Side-chain swaps in a minibinder against a 3-hydroxyacyl-ACP dehydratase

The target is a 3-hydroxyacyl-ACP dehydratase from Chitinophagaceae.

Target sequence: MTVNAENITSLIPQRDPFVMIDNLLHDDEVRTNTNFTIRAENIFMSGNHLSAAALVENIAQTAAAGAGYKAISQDSPVLVGFIGAIKNLEIGELPEVGDVLETETKLVNTVFNVSIVEGVVTCNGRKLASCEMKIFLQPKP

Starting binder sequence: MESEARDFLRLLNKVYKQNPDISPASFYEMVAAILSILARAQGSKDVEILSSELDADGLRARYRSGGKERELVVRD

Modelled complex:
Amino acid sequence: MTVNAENITSLIPQRDPFVMIDNLLHDDEVRTNTNFTIRAENIFMSGNHLSAAALVENIAQTAAAGAGYKAISQDSPVLVGFIGAIKNLEIGELPEVGDVLETETKLVNTVFNVSIVEGVVTCNGRKLASCEMKIFLQPKP
Amino acid sequence: MESEARDFLRLLNKVYKQNPDISPASFYEMVAAILSILARAQGSKDVEILSSELDADGLRARYRSGGKERELVVRD
Repeated sequence: MTVNAENITSLIPQRDPFVMIDNLLHDDEVRTNTNFTIRAENIFMSGNHLSAAALVENIAQTAAAGAGYKAISQDSPVLVGFIGAIKNLEIGELPEVGDVLETETKLVNTVFNVSIVEGVVTCNGRKLASCEMKIFLQPKP
Repeated sequence: MESEARDFLRLLNKVYKQNPDISPASFYEMVAAILSILARAQGSKDVEILSSELDADGLRARYRSGGKERELVVRD
């Protein structure tokens, strides 16, 4: 199942110029997959490369898209997520304009309003970033 | 390296102020992403976000990396 770039903002709270995902490719109870094509005008560009922080943000938005998709499927409001911790962060090569990021998040555990998510970003079969995120979910005020 | 993170936060703060439809949660998420990179520059693969506050004077973020509590202040 797929949600394209035209409709991706129905799933996540981020808006231009901060949107870091194009398409939701897959979502099930554990895994969420997205892609994103890097463009020269992206706010996170630093010289010829996308910044490392953008890779982390791409992981976070992928997890948010999965949560948003599930909320819509349940006819429920989208919750607001706050990152409380990022752990085991690994950063490889930084991608360039025209590269396509492929990102997967896995929901490891949920205890009360805290979700633990693992994420990995690849490009052309090579890992660019990975981490674990502890995300606190709150009702929208 | 650390100055790069500060420059990026200044850019984000400027863009956020120019785009009132952007939610505070989206801004703070990006702050956390940048703090994770700053922690890596400080030698830690881990960062814990203790607080982030944006007011008229700028951004103040408290975080822990390498077992040490730290503060980042970025004024506009």

All structures and outcomes here are computed predictions, not laboratory measurements.

How does the starting binder respond to Ser23Asp, Glu29Asp and Ala33Asp together?

Result: The calculation disfavors this variant. The shorter Asp29 trades a hydrogen bond to target Gln14 for one to the Ile83 backbone, while Asp33 brings a negative charge beside target Glu57. Either change could contribute. Position 23 still only grazes the target.

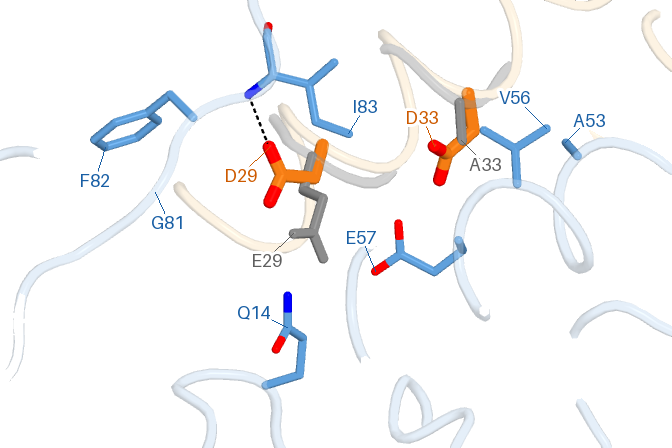
Glu29Asp and Ala33Asp near target Gln14, Glu57 and Ile83, with old side chains gray, new ones orange and target residues blue. Only one of the repeated predictions is pictured each time, with dashes for its possible hydrogen bonds; the discussion ignores those that don't recur across predictions.

What does Met30Leu do to the starting binder?

Result: It is predicted to be neutral. Leucine, on the second helix, meets target Phe18, Phe44 and Glu57 as methionine does, suggesting that either nonpolar side chain suits this patch.

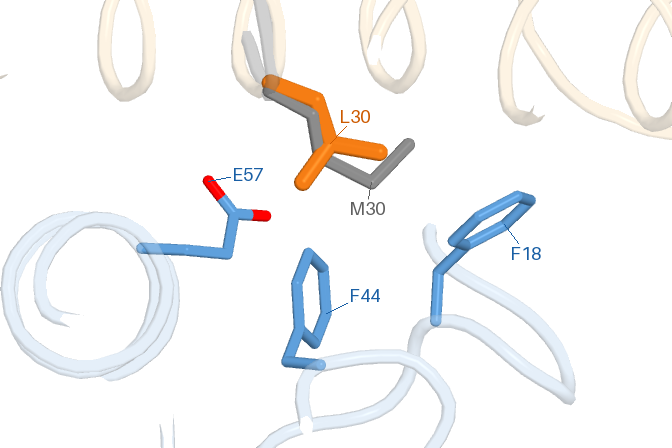
Met30Leu with target Phe18, Phe44 and Glu57.

And Val15Ile, on the binder's first helix?

Result: The prediction is essentially unchanged, so the starting binder remains the running best. The slightly larger isoleucine rests on the same target residues, Pro17, Phe18 and Ile43.

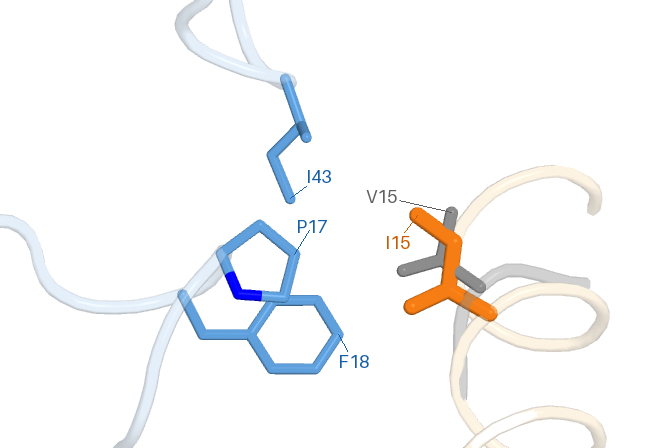
Val15Ile with target Pro17, Phe18 and Ile43.

What follows from combining Phe8Ala, Leu12Tyr and Ser36His?

Result: The variant is strongly disfavored, and no reliable bound arrangement emerges. In the running best, these positions lie against target Phe44, Phe18 and Ile86, respectively. Removing a ring at the first and adding rings at the others may spoil the fit, but the effects cannot be separated.

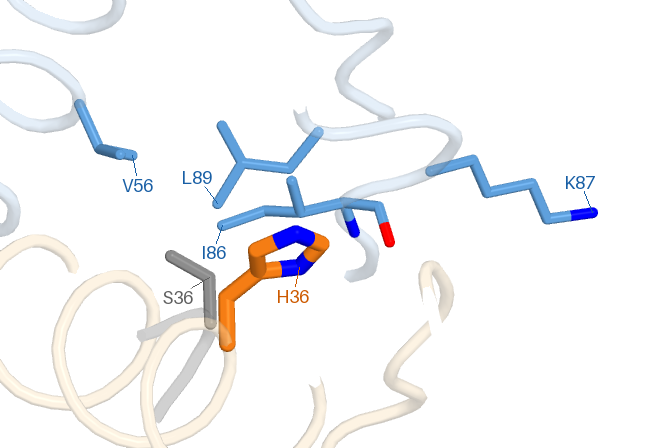
Ser36His with target Val56, Ile86 and Leu89.

How do Ser23Thr, Glu29Gln and Ile49Gln fare?

Result: Together they are predicted to be deleterious. Gln29 replaces the like-charge pairing with target Glu57 by a hydrogen bond, but gives up the bond to Gln14. Gln49, on the binder's first strand, keeps its backbone pairing with target Gly84 and bonds to the Ile83 backbone, while its packing shifts from Gly84 to Phe82. Thr23 remains peripheral. Relieving an apparent repulsion does not guarantee a gain.

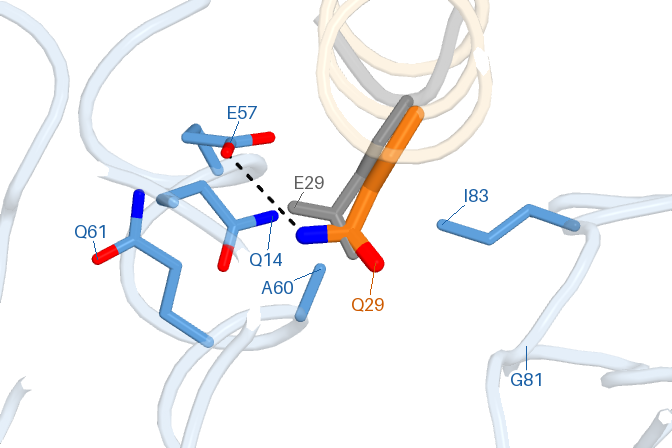
Glu29Gln with target Gln14, Glu57, Ala60 and Ile83.

What happens with Ser23His, in the loop between the binder's helices?

Result: This swap is predicted to stabilize the complex, and the variant becomes the running best. Serine only brushes target Pro13, whereas histidine reaches Val80, Lys140 and Pro141. Its ring probably covers surface that the smaller serine, aspartate and threonine miss. Binder Leu12 and Tyr16 also gain contact with target Ile43 and Phe18, respectively.

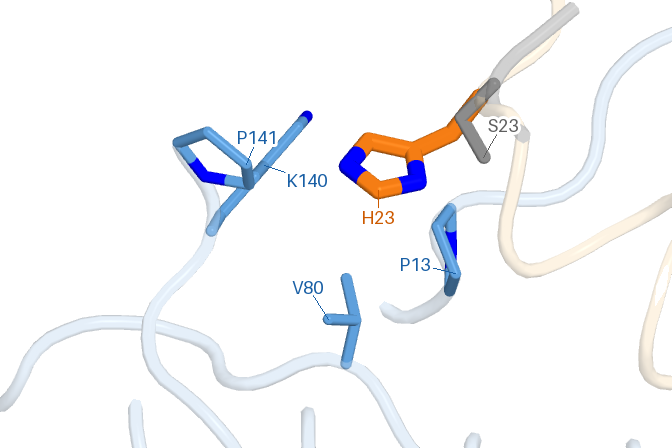
Ser23His with target Pro13, Val80, Lys140 and Pro141.

With His23 in place, what does Val47Ile do?

Result: The calculation finds little difference, and the swap is not kept. Both residues pair with target Ile86 through the backbone and lean against it, as might be expected of similar branched side chains that suit strands.

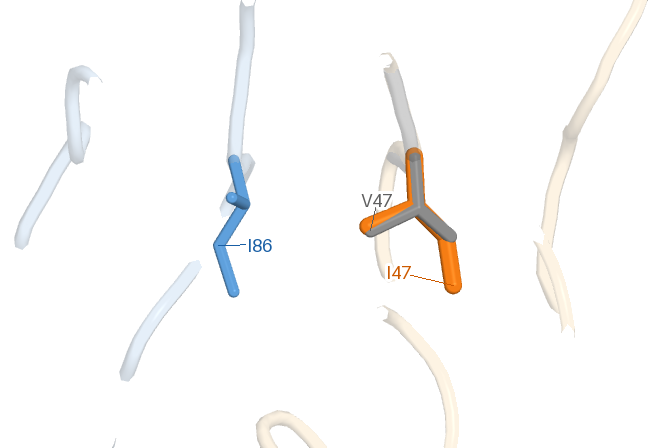
Val47Ile with target Ile86.

What is the effect of Phe8Met, Leu11Ala and Ile37Val?

Result: The combination is predicted to be neutral and is not carried forward. Met8 only skims target Phe44, where phenylalanine sits firmly, and Ala11 loses an already faint contact with Ile43. Val37 retains target Ala52 and Ala53 but falls short of Ile91. These nonpolar positions seem to tolerate some trimming.

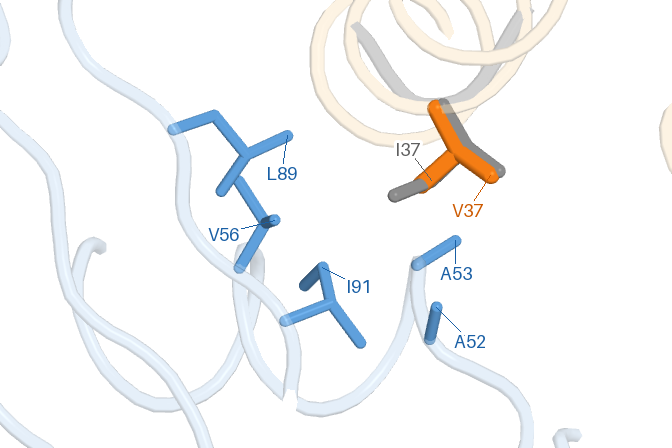
Ile37Val with target Ala52, Ala53 and Ile91.

How does the running best respond to Tyr16His, Ala33Leu and Arg40His?

Result: The variant is predicted to destabilize the complex greatly. His16 loses tyrosine's contact with target Phe18. His40 touches target Leu89 and Ile91 but lacks arginine's hydrogen bond to the Leu89 backbone. Leu33 stays against target Val56 and Glu57 but leaves Ala53, and its bulk may push the helix outward. Any of these could matter.

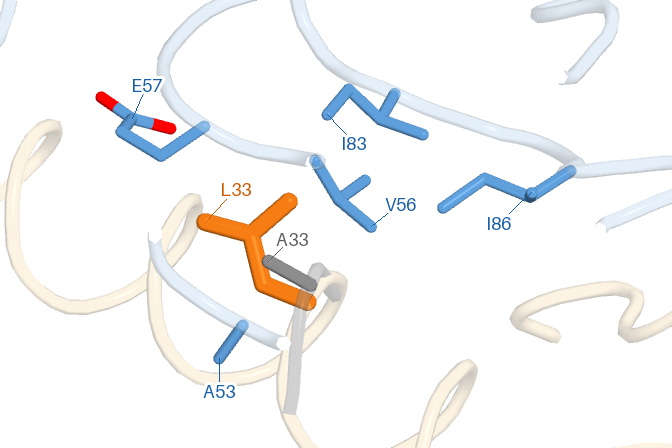
Ala33Leu with target Ala53, Val56 and Glu57.

What about Glu29Asp, Ile37Gln and Ile49Asn?

Result: This set is disfavored by the calculation. Asp29 again loses target Gln14 and bonds to the Ile83 backbone, while staying near the negative Glu57. Gln37 bonds to the backbone of target Ala53 but leaves Ile91, and Asn49 adds a bond to the Ile83 backbone. The new hydrogen bonds may not repay the cost of burying polar groups.

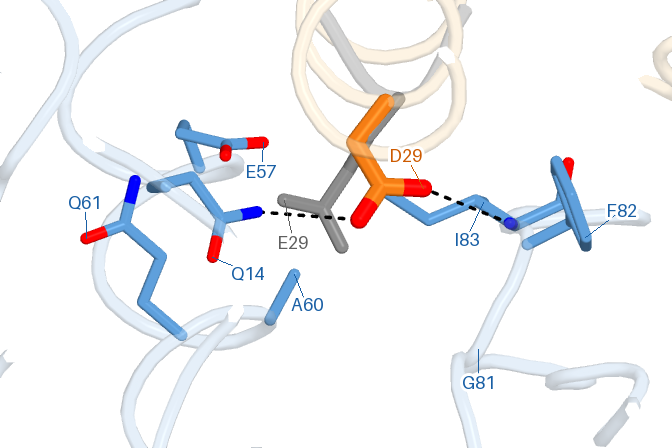
Glu29Asp with target Gln14, Glu57 and Ile83.

How do Ala33Lys, Arg40Pro and Lys45Glu fare together?

Result: They are predicted to be severely deleterious, leaving no trustworthy model of the complex. Lysine may crowd the space beside target Val56. Proline tends to disrupt helices and cannot reproduce arginine's bond to target Leu89. Glu45 would turn a salt bridge with target Glu90 into a repulsion. No single cause is isolated.

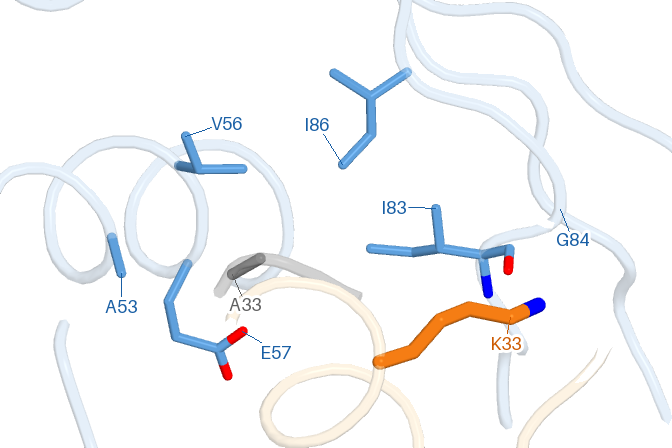
Ala33Lys near target Ala53, Val56 and Glu57, with the variant laid onto the earlier design's pose.

What comes of Ile22Met, Ala25Ser and Met30Leu?

Result: The calculation favors this variant, and all three swaps enter the running best. The longer, flexible Met22 keeps target Phe18 and adds Arg15. Ser25 stays against target Phe82, and Leu30 keeps methionine's partners. Elsewhere, binder Leu12 gains target Phe44, Tyr28 gains Phe82, and Ser26 bonds to the Pro13 backbone. Met30Leu alone was neutral earlier, which hints at a role for the other swaps without singling one out.

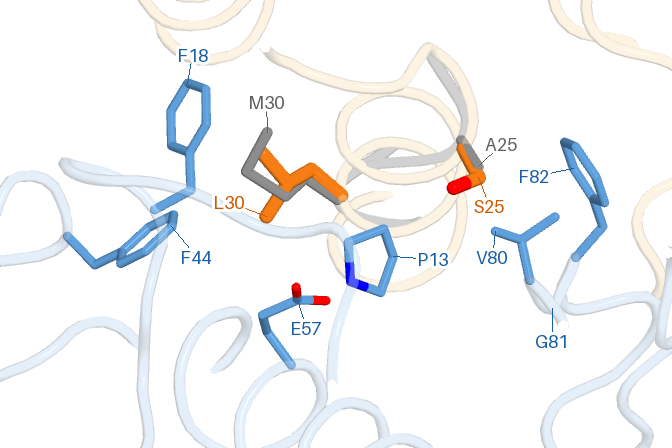
Met30Leu and Ala25Ser with target Phe18, Phe44, Glu57 and Phe82.

What do Phe8Glu, Ser26Val and Val47Ile do to this running best?

Result: They are predicted to destabilize the complex. Glu8 leaves target Phe44 to bond with the backbone of Ala52 and Ala53, and binder Leu12 loses its hydrophobic partners. Val26 touches target Phe18 but has no hydroxyl to offer the Pro13 backbone. Ile47 keeps valine's contacts and was neutral alone, so the other swaps are likelier causes.

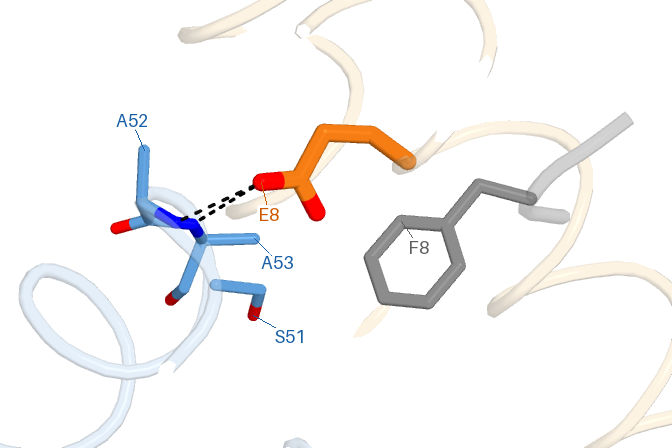
Phe8Glu with target Ser51, Ala52 and Ala53, with the old binder laid onto the new pose.

How does a variant with Ser36Glu, Ile37Val and Val47Phe compare?

Result: It is heavily disfavored, with no dependable binding mode predicted. Ser36 and Val47 both lie against target Ile86, so enlarging both may overcrowd that spot, and glutamate adds a charge beside nonpolar surface. Val37 appeared earlier in a neutral variant and is less suspect.

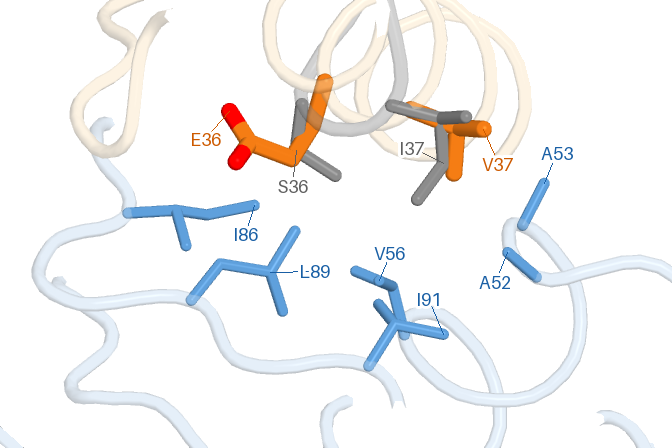
Ile37Val and Ser36Glu with target Ala52, Ala53, Ile86 and Ile91.

What does Leu30Ile change?

Result: The predicted effect is negligible, and Leu30 stays. Isoleucine meets the same target residues, Phe18, Phe44 and Glu57. Some nearby contacts shift, but this patch appears to accept several nonpolar shapes.

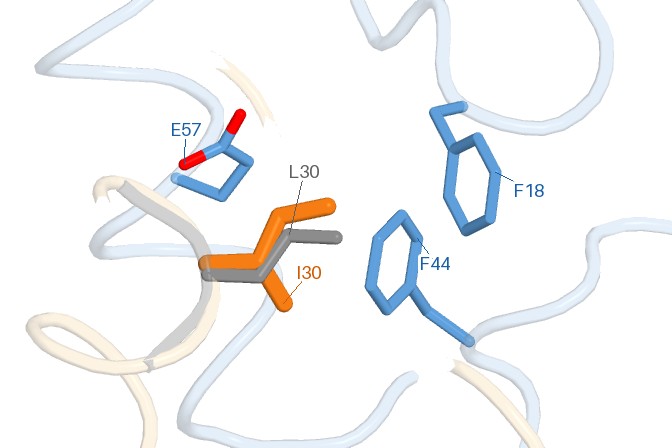
Leu30Ile with target Phe18, Phe44 and Glu57.

What about Ile49Val?

Result: The swap is predicted to be deleterious and is dropped. Valine preserves both the backbone pairing and the packing with target Gly84, so the contacts do not explain the loss.

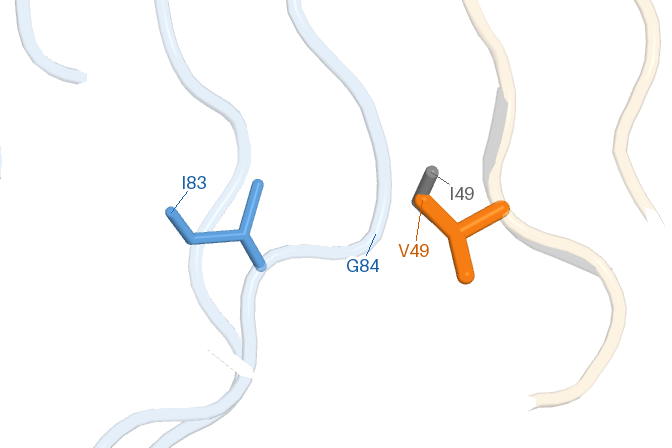
Ile49Val with target Ile83 and Gly84.

The best design overall carries Ile22Met, Ser23His, Ala25Ser and Met30Leu. The calculation favors it over the start and models its interface with confidence.

Final binder sequence: MESEARDFLRLLNKVYKQNPDMHPSSFYELVAAILSILARAQGSKDVEILSSELDADGLRARYRSGGKERELVVRD

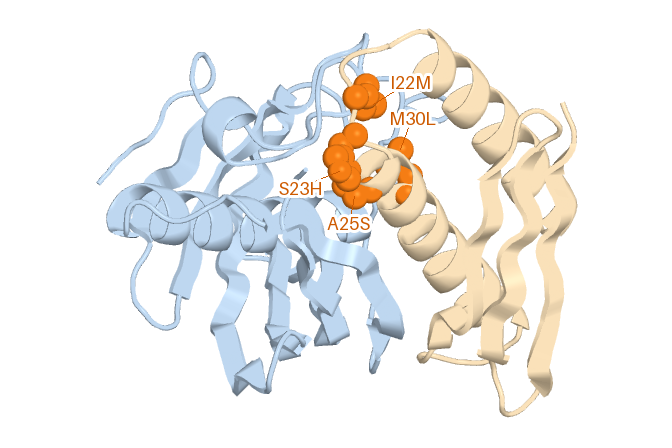
The whole final complex, with the target pale blue, the binder pale orange and side chains that differ from the start as orange spheres.

For this target, the predictions favor nonpolar side chains at binder positions 8, 12, 15 and 30, covering target Phe18, Ile43 and Phe44, and at 37, beside Ala52 and Ala53. Conservative swaps at 8, 15, 30 and 37 appear tolerated. They also favor backbone pairing from binder residues 45, 47 and 49 to the target stretch from Gly84 to Leu89, with valine or isoleucine at 47 and isoleucine at 49. In the binder's loop, His23 reaching target Val80 and Pro141 gives the only gain traced to a single swap, while Met22 and Ser25 are supported as part of a group.

On evidence from combined swaps, the predictions favor keeping binder Ala33 and Ser36 small, and retaining the polar links from Ser26 to target Pro13, Glu29 to Gln14, Arg40 to Leu89 and Lys45 to Glu90. They argue against bulk or charge at 33 and 36, proline at 40, and polar replacements at 8, 37 and 49, even when these make new hydrogen bonds.